# Substitutions in a minibinder against a Neisseria glycosyltransferase

The target is a glycosyltransferase family 9 protein from Neisseria.

Target sequence, possibly a single domain: MTAKTLFKAIKKRLQTLRIRAGKAWLDRAPVPSEKPLAPENIGGILFLRQDGKIGDYIVSSFAFREIKKSAPHIRISVVCTEANRSLFDANPHIDAVHIVQAKSSRSYRETGRSIAGQYDVVIDPTVLVRNRDLVLIRSISAPYNIGFAKENYHIFNRNIADKKQH

Starting binder sequence: MSEEELETKGKLMQSIYKQKMSGQKINKKEVKKALKLAKKMFKKSKDPDLKEAFRDYIEILEILLDQ

Structure prediction before any mutation:
């Protein structure tokens, strides 16, 4: 009983520390662009869909169509996993799909590095921030990272409140 | 996995974290030591929460060595 209680307390402390350490080392504001965030200055947008949630695909699919309708010069790409890539392979508005291995920080880092500098805007529509997501986003090195209700993280230099999306 | 091993790993990571928060230059010898221990603990752990924690520690420590 006492040994189990001590073990559980040590485990909780390690879990708390990993989150704090991840934020301390991984949460870096992007290097700003000299050009303002405007459609005429955007050549490529990358959506982060490695979380695999199907409901988020429906909302994203509408966004892909609307962006292409209003700014057809913008290349739209997606990061996802093998588990959900089929949702994006057939979408005519998606120009490229980048695959990461689920729960592999190495895969996230290597994929992010392989596409570094290719995108002007990264959009993370998820509500949770995991350390491997920070690894991915910092490796992509885009000048604009858009988050939803993620004001706590400097890496998202543009944030949209979760009460209402515009 | 022993409670002493977990405590030792926690203290080493806490020390590295405190160096970062105080603005000290990170001691790469300590980072390499912590990385070896984190990889050992990842292999030994059967608890999914501990495996996730050590996976994160390995990634952070590898990034620190790349700087």
């Amino acid at each position: 009983m006492t040994a189990k209680t001590l073990f559980k307390a040590i485990k909780k402390r390690l879990q708390t520390l990993r989150i704090r350490a991840g934020k301390a080392w991984l949460d870096r504001a992007p290097v700003p662009s000299e050009k303002p965030l405007a459609p005429e200055n955007i050549g490529g947008i990358l959506f982060l869909r490695q979380d695999g949630k199907i409901g988020d695909y429906i909302v994203s699919s509408f966004a892909f169509r609307e962006i292409k309708k209003s700014a057809p010069h913008i290349r739209i790409s997606v990061v996802c996993t093998e588990a959900n890539r089929s949702l994006f392979d057939a979408n005519p508005h998606i120009d490229a799909v980048h695959i990461v291995q689920a729960k592999s920080s190495r895969s996230y880092r290597e994929t992010g590095r392989s596409i570094a500098g290719q995108y002007d805007v990264v959009i993370d529509p998820t509500v949770l921030v995991r350390n491997r997501d920070l690894v991915l986003i910092r490796s992509i090195s885009a000048p604009y990272n858009i988050g939803f209700a993620k004001e706590n993280y400097h890496i998202f230099n543009r944030n949209i409140a979760d009460k209402k999306q515009h | 996995m022993s409670e002493e091993e977990l405590e030792t790993k926690g203290k080493l990571m806490q020390s590295i974290y405190k160096q970062k928060m105080s603005g000290q230059k990170i001691n790469k010898k300590e980072v390499k030591k912590a990385l070896k221990l984190a990889k050992k603990m990842f292999k030994k752990s059967k608890d999914p929460d501990l495996k996730e924690a050590f996976r994160d520690y390995i990634e952070i420590l590898e990034i620190l060595l790349d700087q």

All structures and binding outcomes here are computed predictions, not laboratory measurements.

1. The K20Q mutant is compared with the starting design, the first incumbent, and its predicted binding is worse. In binder helix 1, K20 lies against target A24 and W25, close to the like charge of target R28. Glutamine would remove that repulsion, yet the mutant cannot be placed reliably on the target. The contact made by lysine's long hydrocarbon stem may outweigh the cost of its charge. K20 stays.

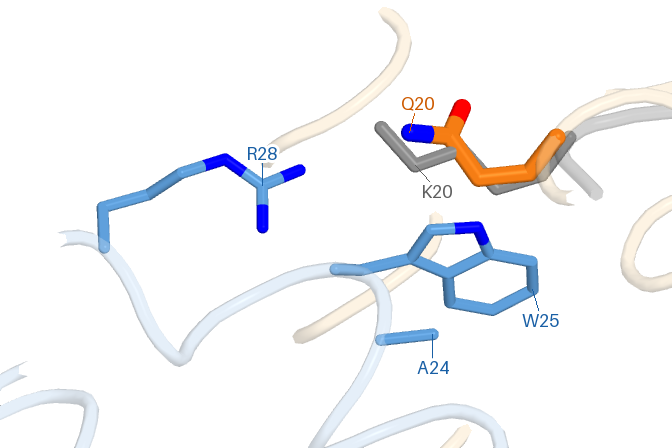
Binder K20Q beside target A24, W25 and R28, with the old side chain gray, the new one orange and target residues blue. Only one of the repeated predictions is pictured each time, with dashes for its possible hydrogen bonds; the text goes by what most predictions agree on, which may be fewer bonds.

2. Introduced into the incumbent, I60F is predicted to impair binding. In binder helix 3, I60 fits against target A21, G22 and W25, where small residues adjoin a large ring. With phenylalanine, no dependable binding arrangement emerges. The space that accommodates isoleucine is probably too tight for a rigid aromatic group, and the substitution is dropped.

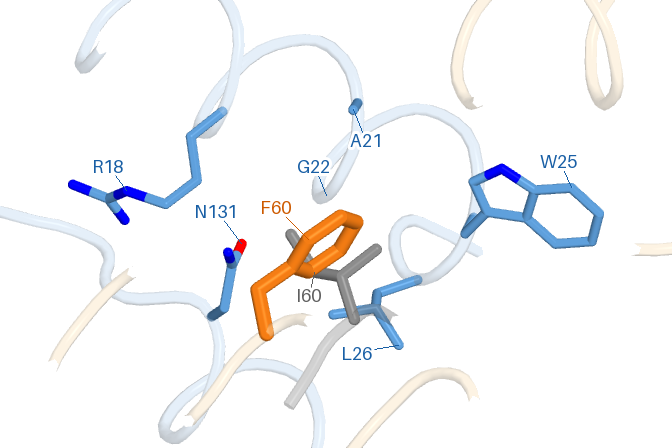
Binder I60F with target R18, A21, G22, W25, L26 and N131.

3. The I63E mutant is expected to bind less strongly than the incumbent. I63, in binder helix 3, only grazes target L26 and V135, but replacing it leaves the binder's placement uncertain. Such light contacts explain little, although a carboxylate may be poorly suited to these nonpolar neighbors. Isoleucine is retained.

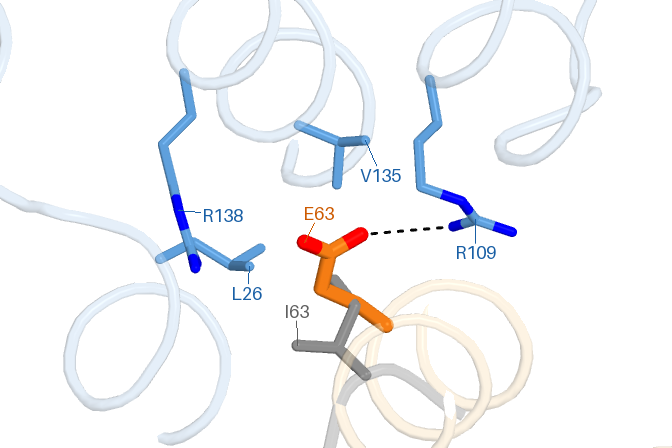
Binder I63E with target L26, R109, V135 and R138.

4. Assessed against the incumbent, the R55D mutant has better predicted binding. R55, in binder helix 3, merely brushes K103 in a target loop. Aspartate rests against target S104 and forms hydrogen bonds to the backbone and side chain of S105. A short acceptor appears to suit this loop better than a long cation beside a lysine. Nearby, binder D56 switches its hydrogen bond from target N131 to S105. R55D is carried forward.

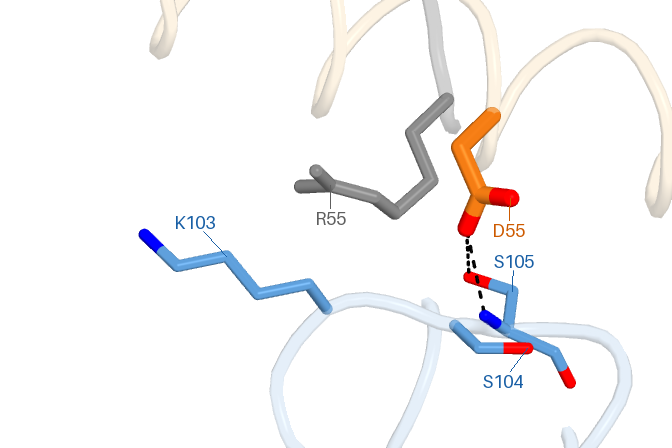
Binder R55D with target K103, S104 and S105.

5. Swapped into the incumbent, L6I leaves predicted binding essentially unchanged. L6, in binder helix 1, touches target F7, I10 and L14, whereas isoleucine reaches only I10. Elsewhere, binder F54 picks up target L14, and binder I26 loses target W25. The hydrophobic patch seems to tolerate a different nonpolar shape, perhaps because another residue helps cover it. The incumbent keeps leucine.

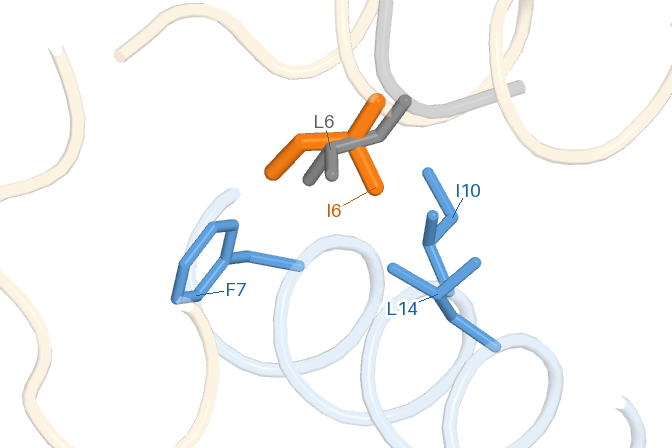
Binder L6I with target F7, I10 and L14.

6. The E52Q mutant is predicted to bind more tightly than the incumbent. E52, in binder helix 3, lies against target R132 and forms a salt bridge with it. Glutamine keeps the same partner through a neutral hydrogen bond, while binder I26 loses contact with target W25. An amide may cost less to strip of water than a carboxylate, but the contacts alone do not explain the gain. E52Q joins R55D in the incumbent.

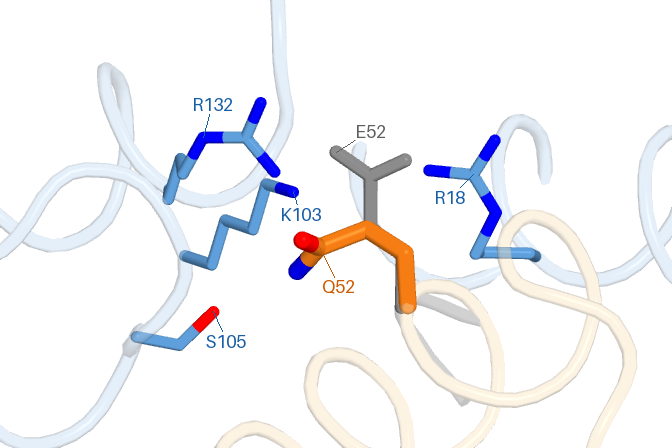
Binder E52Q with target R18, K103, S105 and R132.

7. The I63T mutant is weighed against the incumbent, and its computed binding is worse. Binder I63 now rests on target R109 and V135. The smaller threonine gives up these contacts and scarcely reaches target L26. Together with the glutamate result, this suggests that the position needs a sizeable nonpolar side chain. I63 stays.

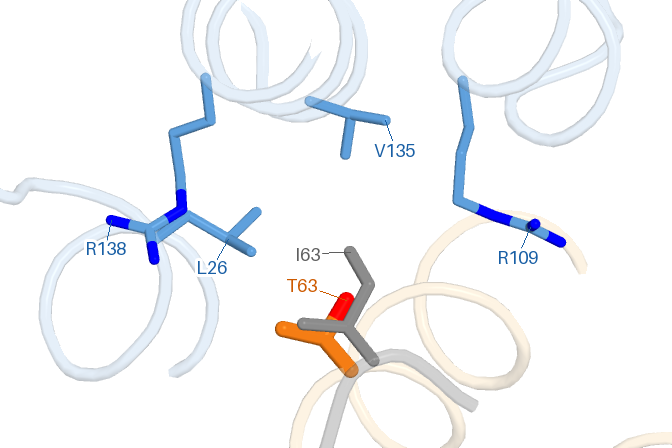
Binder I63T with target L26, R109, V135 and R138.

8. Placed in an incumbent that now carries D55 and Q52, I60F greatly impairs predicted binding. Binder I60 contacts target W25 in this background, and phenylalanine again yields no trustworthy model of the complex. The changes elsewhere on helix 3 have apparently made no room for the ring, and isoleucine remains.

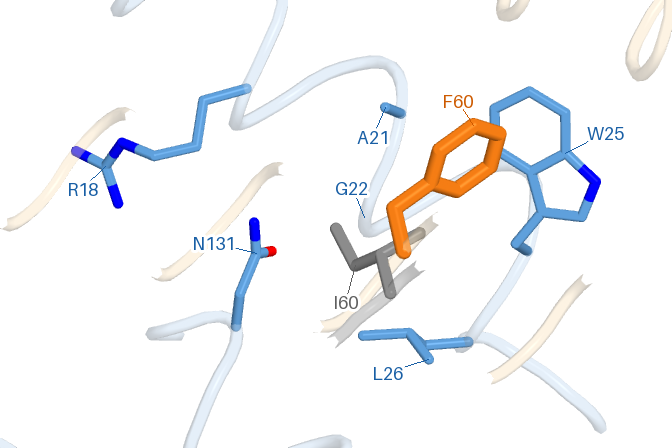
Binder I60F, laid onto the earlier design's pose, with target R18, A21, G22, W25, L26 and N131.

9. The L6N mutant is expected to bind far more weakly than the incumbent. Binder L6 covers target F7 and I10, and with asparagine the binder finds no well-defined position. Asparagine is close to leucine in size but polar. Since isoleucine is tolerated, hydrophobic character probably matters more here than exact shape. Leucine is kept.

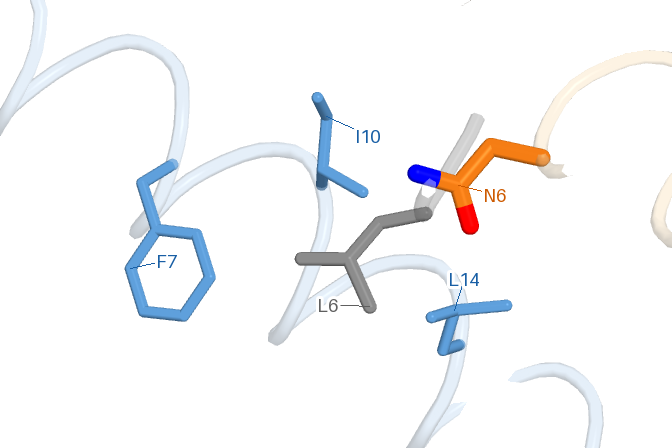
Binder L6N with target F7, I10 and L14.

10. Set against the incumbent, the L64I mutant shows far better predicted binding. Near the end of binder helix 3, both side chains lie on target W25. Binder D56 regains its hydrogen bond to target N131, while binder Y17, E59 and I63 lose contact with target W25, R106 and R109, respectively. Branching closer to the backbone may seat the helix differently, though the contacts do not account for so large a gain. L64I is carried forward.

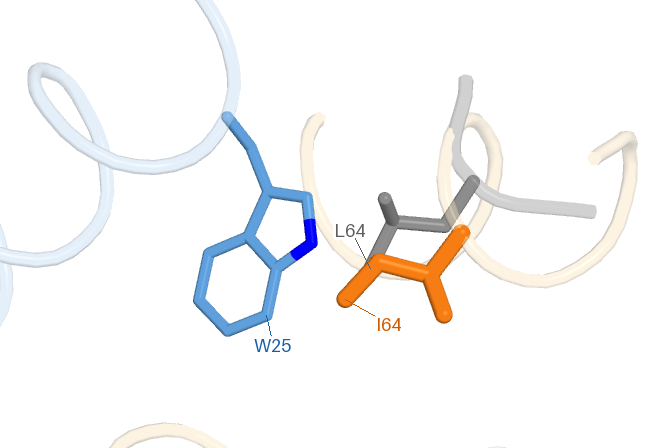
Binder L64I with target W25.

11. Introduced into the incumbent, D47W is predicted to weaken binding severely. D47, in a binder loop, forms a salt bridge with target K11, which tryptophan hardly touches. Neighboring binder residues also lose packing, D49 with target K11 and L50 with target F7. The bulky ring probably both removes a useful charge pair and disturbs the start of helix 3. D47 stays.

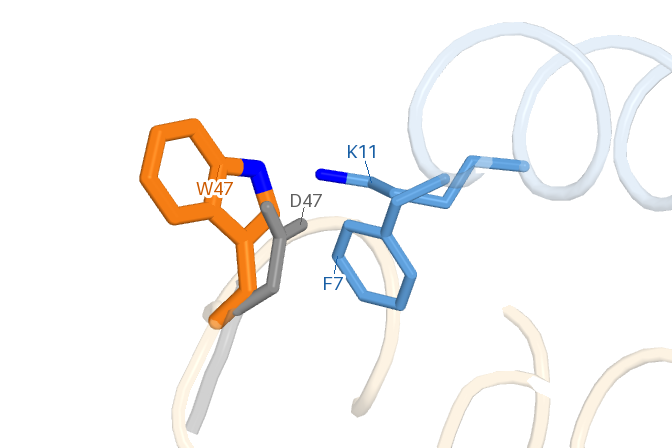
Binder D47W with target F7 and K11.

12. The mutant combining Y17S, D49L, D55I and Y57A is expected to bind far less well than the incumbent. Before the change, binder Y17 spans target L17, R20, A21 and A24, and binder D49 pairs with target K11. Binder D55 hydrogen-bonds to target S105, and binder Y57 to the backbone of target L14 and R18. The substitutions remove aromatic surface and polar partners together, and no reliable complex results. The loss cannot be assigned to any one of them, and none is kept.

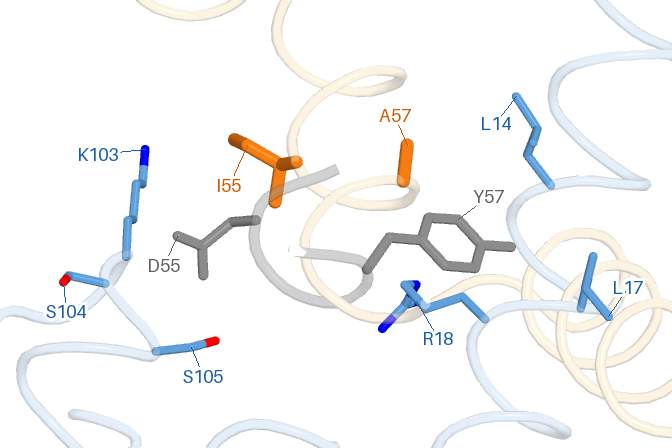
Binder Y57A and D55I, laid onto the earlier design's pose, with target L14, L17, R18, K103, S104 and S105.

13. The Y17Q mutant is compared with the incumbent, and its modelled binding is far worse. From binder helix 1, Y17 lays its ring along target L17, R20, A21 and A24. With glutamine, the binding arrangement becomes uncertain. A flexible amide presumably cannot replace a broad ring over these helical turns, and serine in the preceding mutant may share that shortcoming. Tyrosine is retained.

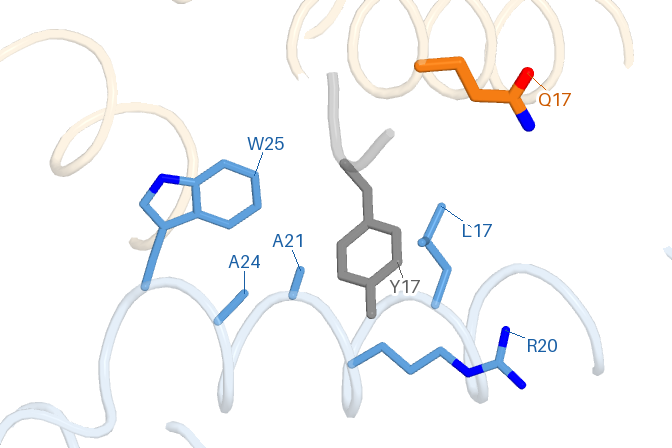
Binder Y17Q, laid onto the earlier design's pose, with target L17, R20, A21, A24 and W25.

14. Swapped into the incumbent, I16W makes little difference to predicted binding. I16, in binder helix 1, leans on target W25, whereas the larger tryptophan only skims it. Contacts shift along the helix: binder M13 gains target A21, and binder L6 trades target F7 and I10 for L14. These gains and losses may roughly cancel. The incumbent keeps I16.

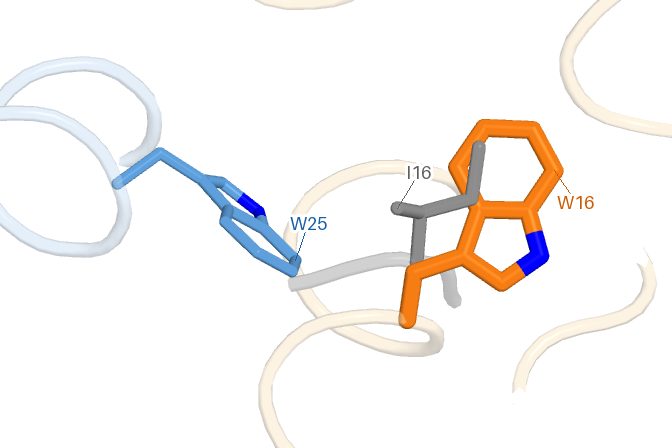
Binder I16W with target W25, the old binder laid onto the new pose.

15. The Q67Y mutant is predicted to bind less tightly than the incumbent. Q67, the binder's C-terminal residue, has only a glancing contact with target W25, and tyrosine makes no lasting contact at all. The ring finds no partner, but this small difference does not clearly explain the decline. Q67 stays.

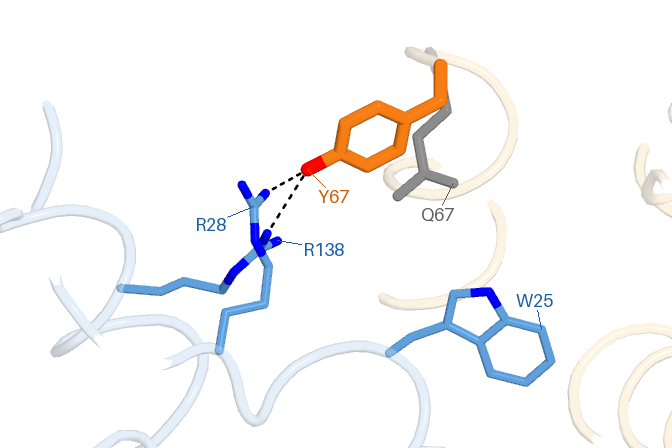
Binder Q67Y with target W25, R28 and R138.

16. The mutant combining E3L, K9F, Q52E and E59V is assessed against the incumbent, and its predicted binding is better. In binder helix 1, L3 adds target F7 to glutamate's contacts with target L6 and I10, and F9 reaches target L14 where lysine has no steady partner. In binder helix 3, E52 restores the salt bridge to target R132 and touches K103. Binder V59 gives up a salt bridge to target R109 but lies against S105, R106, R109 and V135. Broader nonpolar coverage is a plausible cause, though no substitution is isolated, and Q52E reverses an earlier favorable change. All four are carried forward.

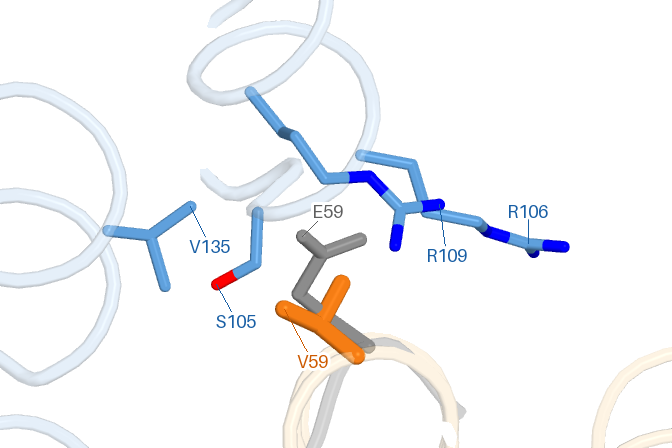
Binder E59V with target S105, R106, R109 and V135.

17. Placed in the incumbent, V59A leaves predicted binding about the same. Alanine loses valine's contacts with target R106 and R109 and only brushes S105 and V135. Meanwhile, binder E62 gains a salt bridge to target R106, and binder D55 trades a hydrogen bond to the R106 backbone for one to target S105. Either these shifts compensate or valine's packing contributes little. V59 remains.

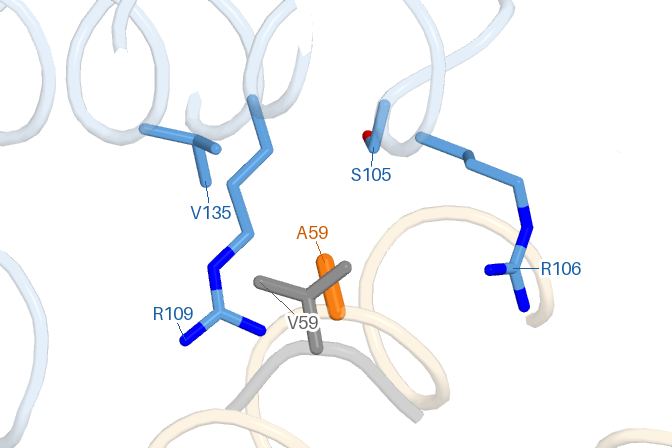
Binder V59A with target S105, R106, R109 and V135.

The best design in the series is mutant 16, which is predicted to bind far better than the start and has a confidently modelled interface. It carries E3L, K9F, R55D, E59V and L64I, with position 52 back at its original glutamate.

Final binder sequence: MSLEELETFGKLMQSIYKQKMSGQKINKKEVKKALKLAKKMFKKSKDPDLKEAFDDYIVILEIILDQ

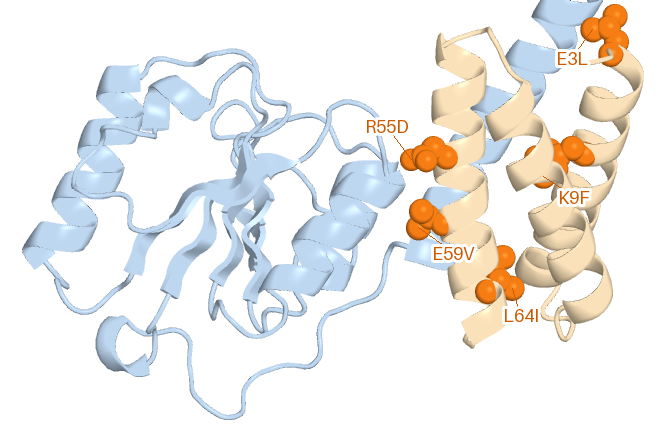
The final complex, with the target pale blue, the binder pale orange and side chains that differ from the start shown as orange spheres.

The predictions favor a binder that covers the target's helical face from L6 to L26 with hydrophobic side chains. On binder helix 1, this means leucine or isoleucine at position 6 and tyrosine at 17, with L3 and F9 supported only as part of a group. Around target W25, shape appears to matter: the binder does better with isoleucine than phenylalanine at 60, with isoleucine than leucine at 64, and with lysine than glutamine at 20. Nearby, binder position 63 favors isoleucine over polar replacements.

Around this core, the predictions favor acidic and hydrogen-bonding partners for a largely basic surface. Binder D47 and D49 pair with target K11, and binder D55 engages target S104 to R106. Binder D56 and Y57 contact target R18, though D49, D56 and Y57 are never varied alone. Binder positions 16, 52 and 59 allow some latitude. The substitutions to avoid are polar replacements at binder positions 6 and 63, loss of the ring at 17, and bulky aromatics at 47, 60 and 67.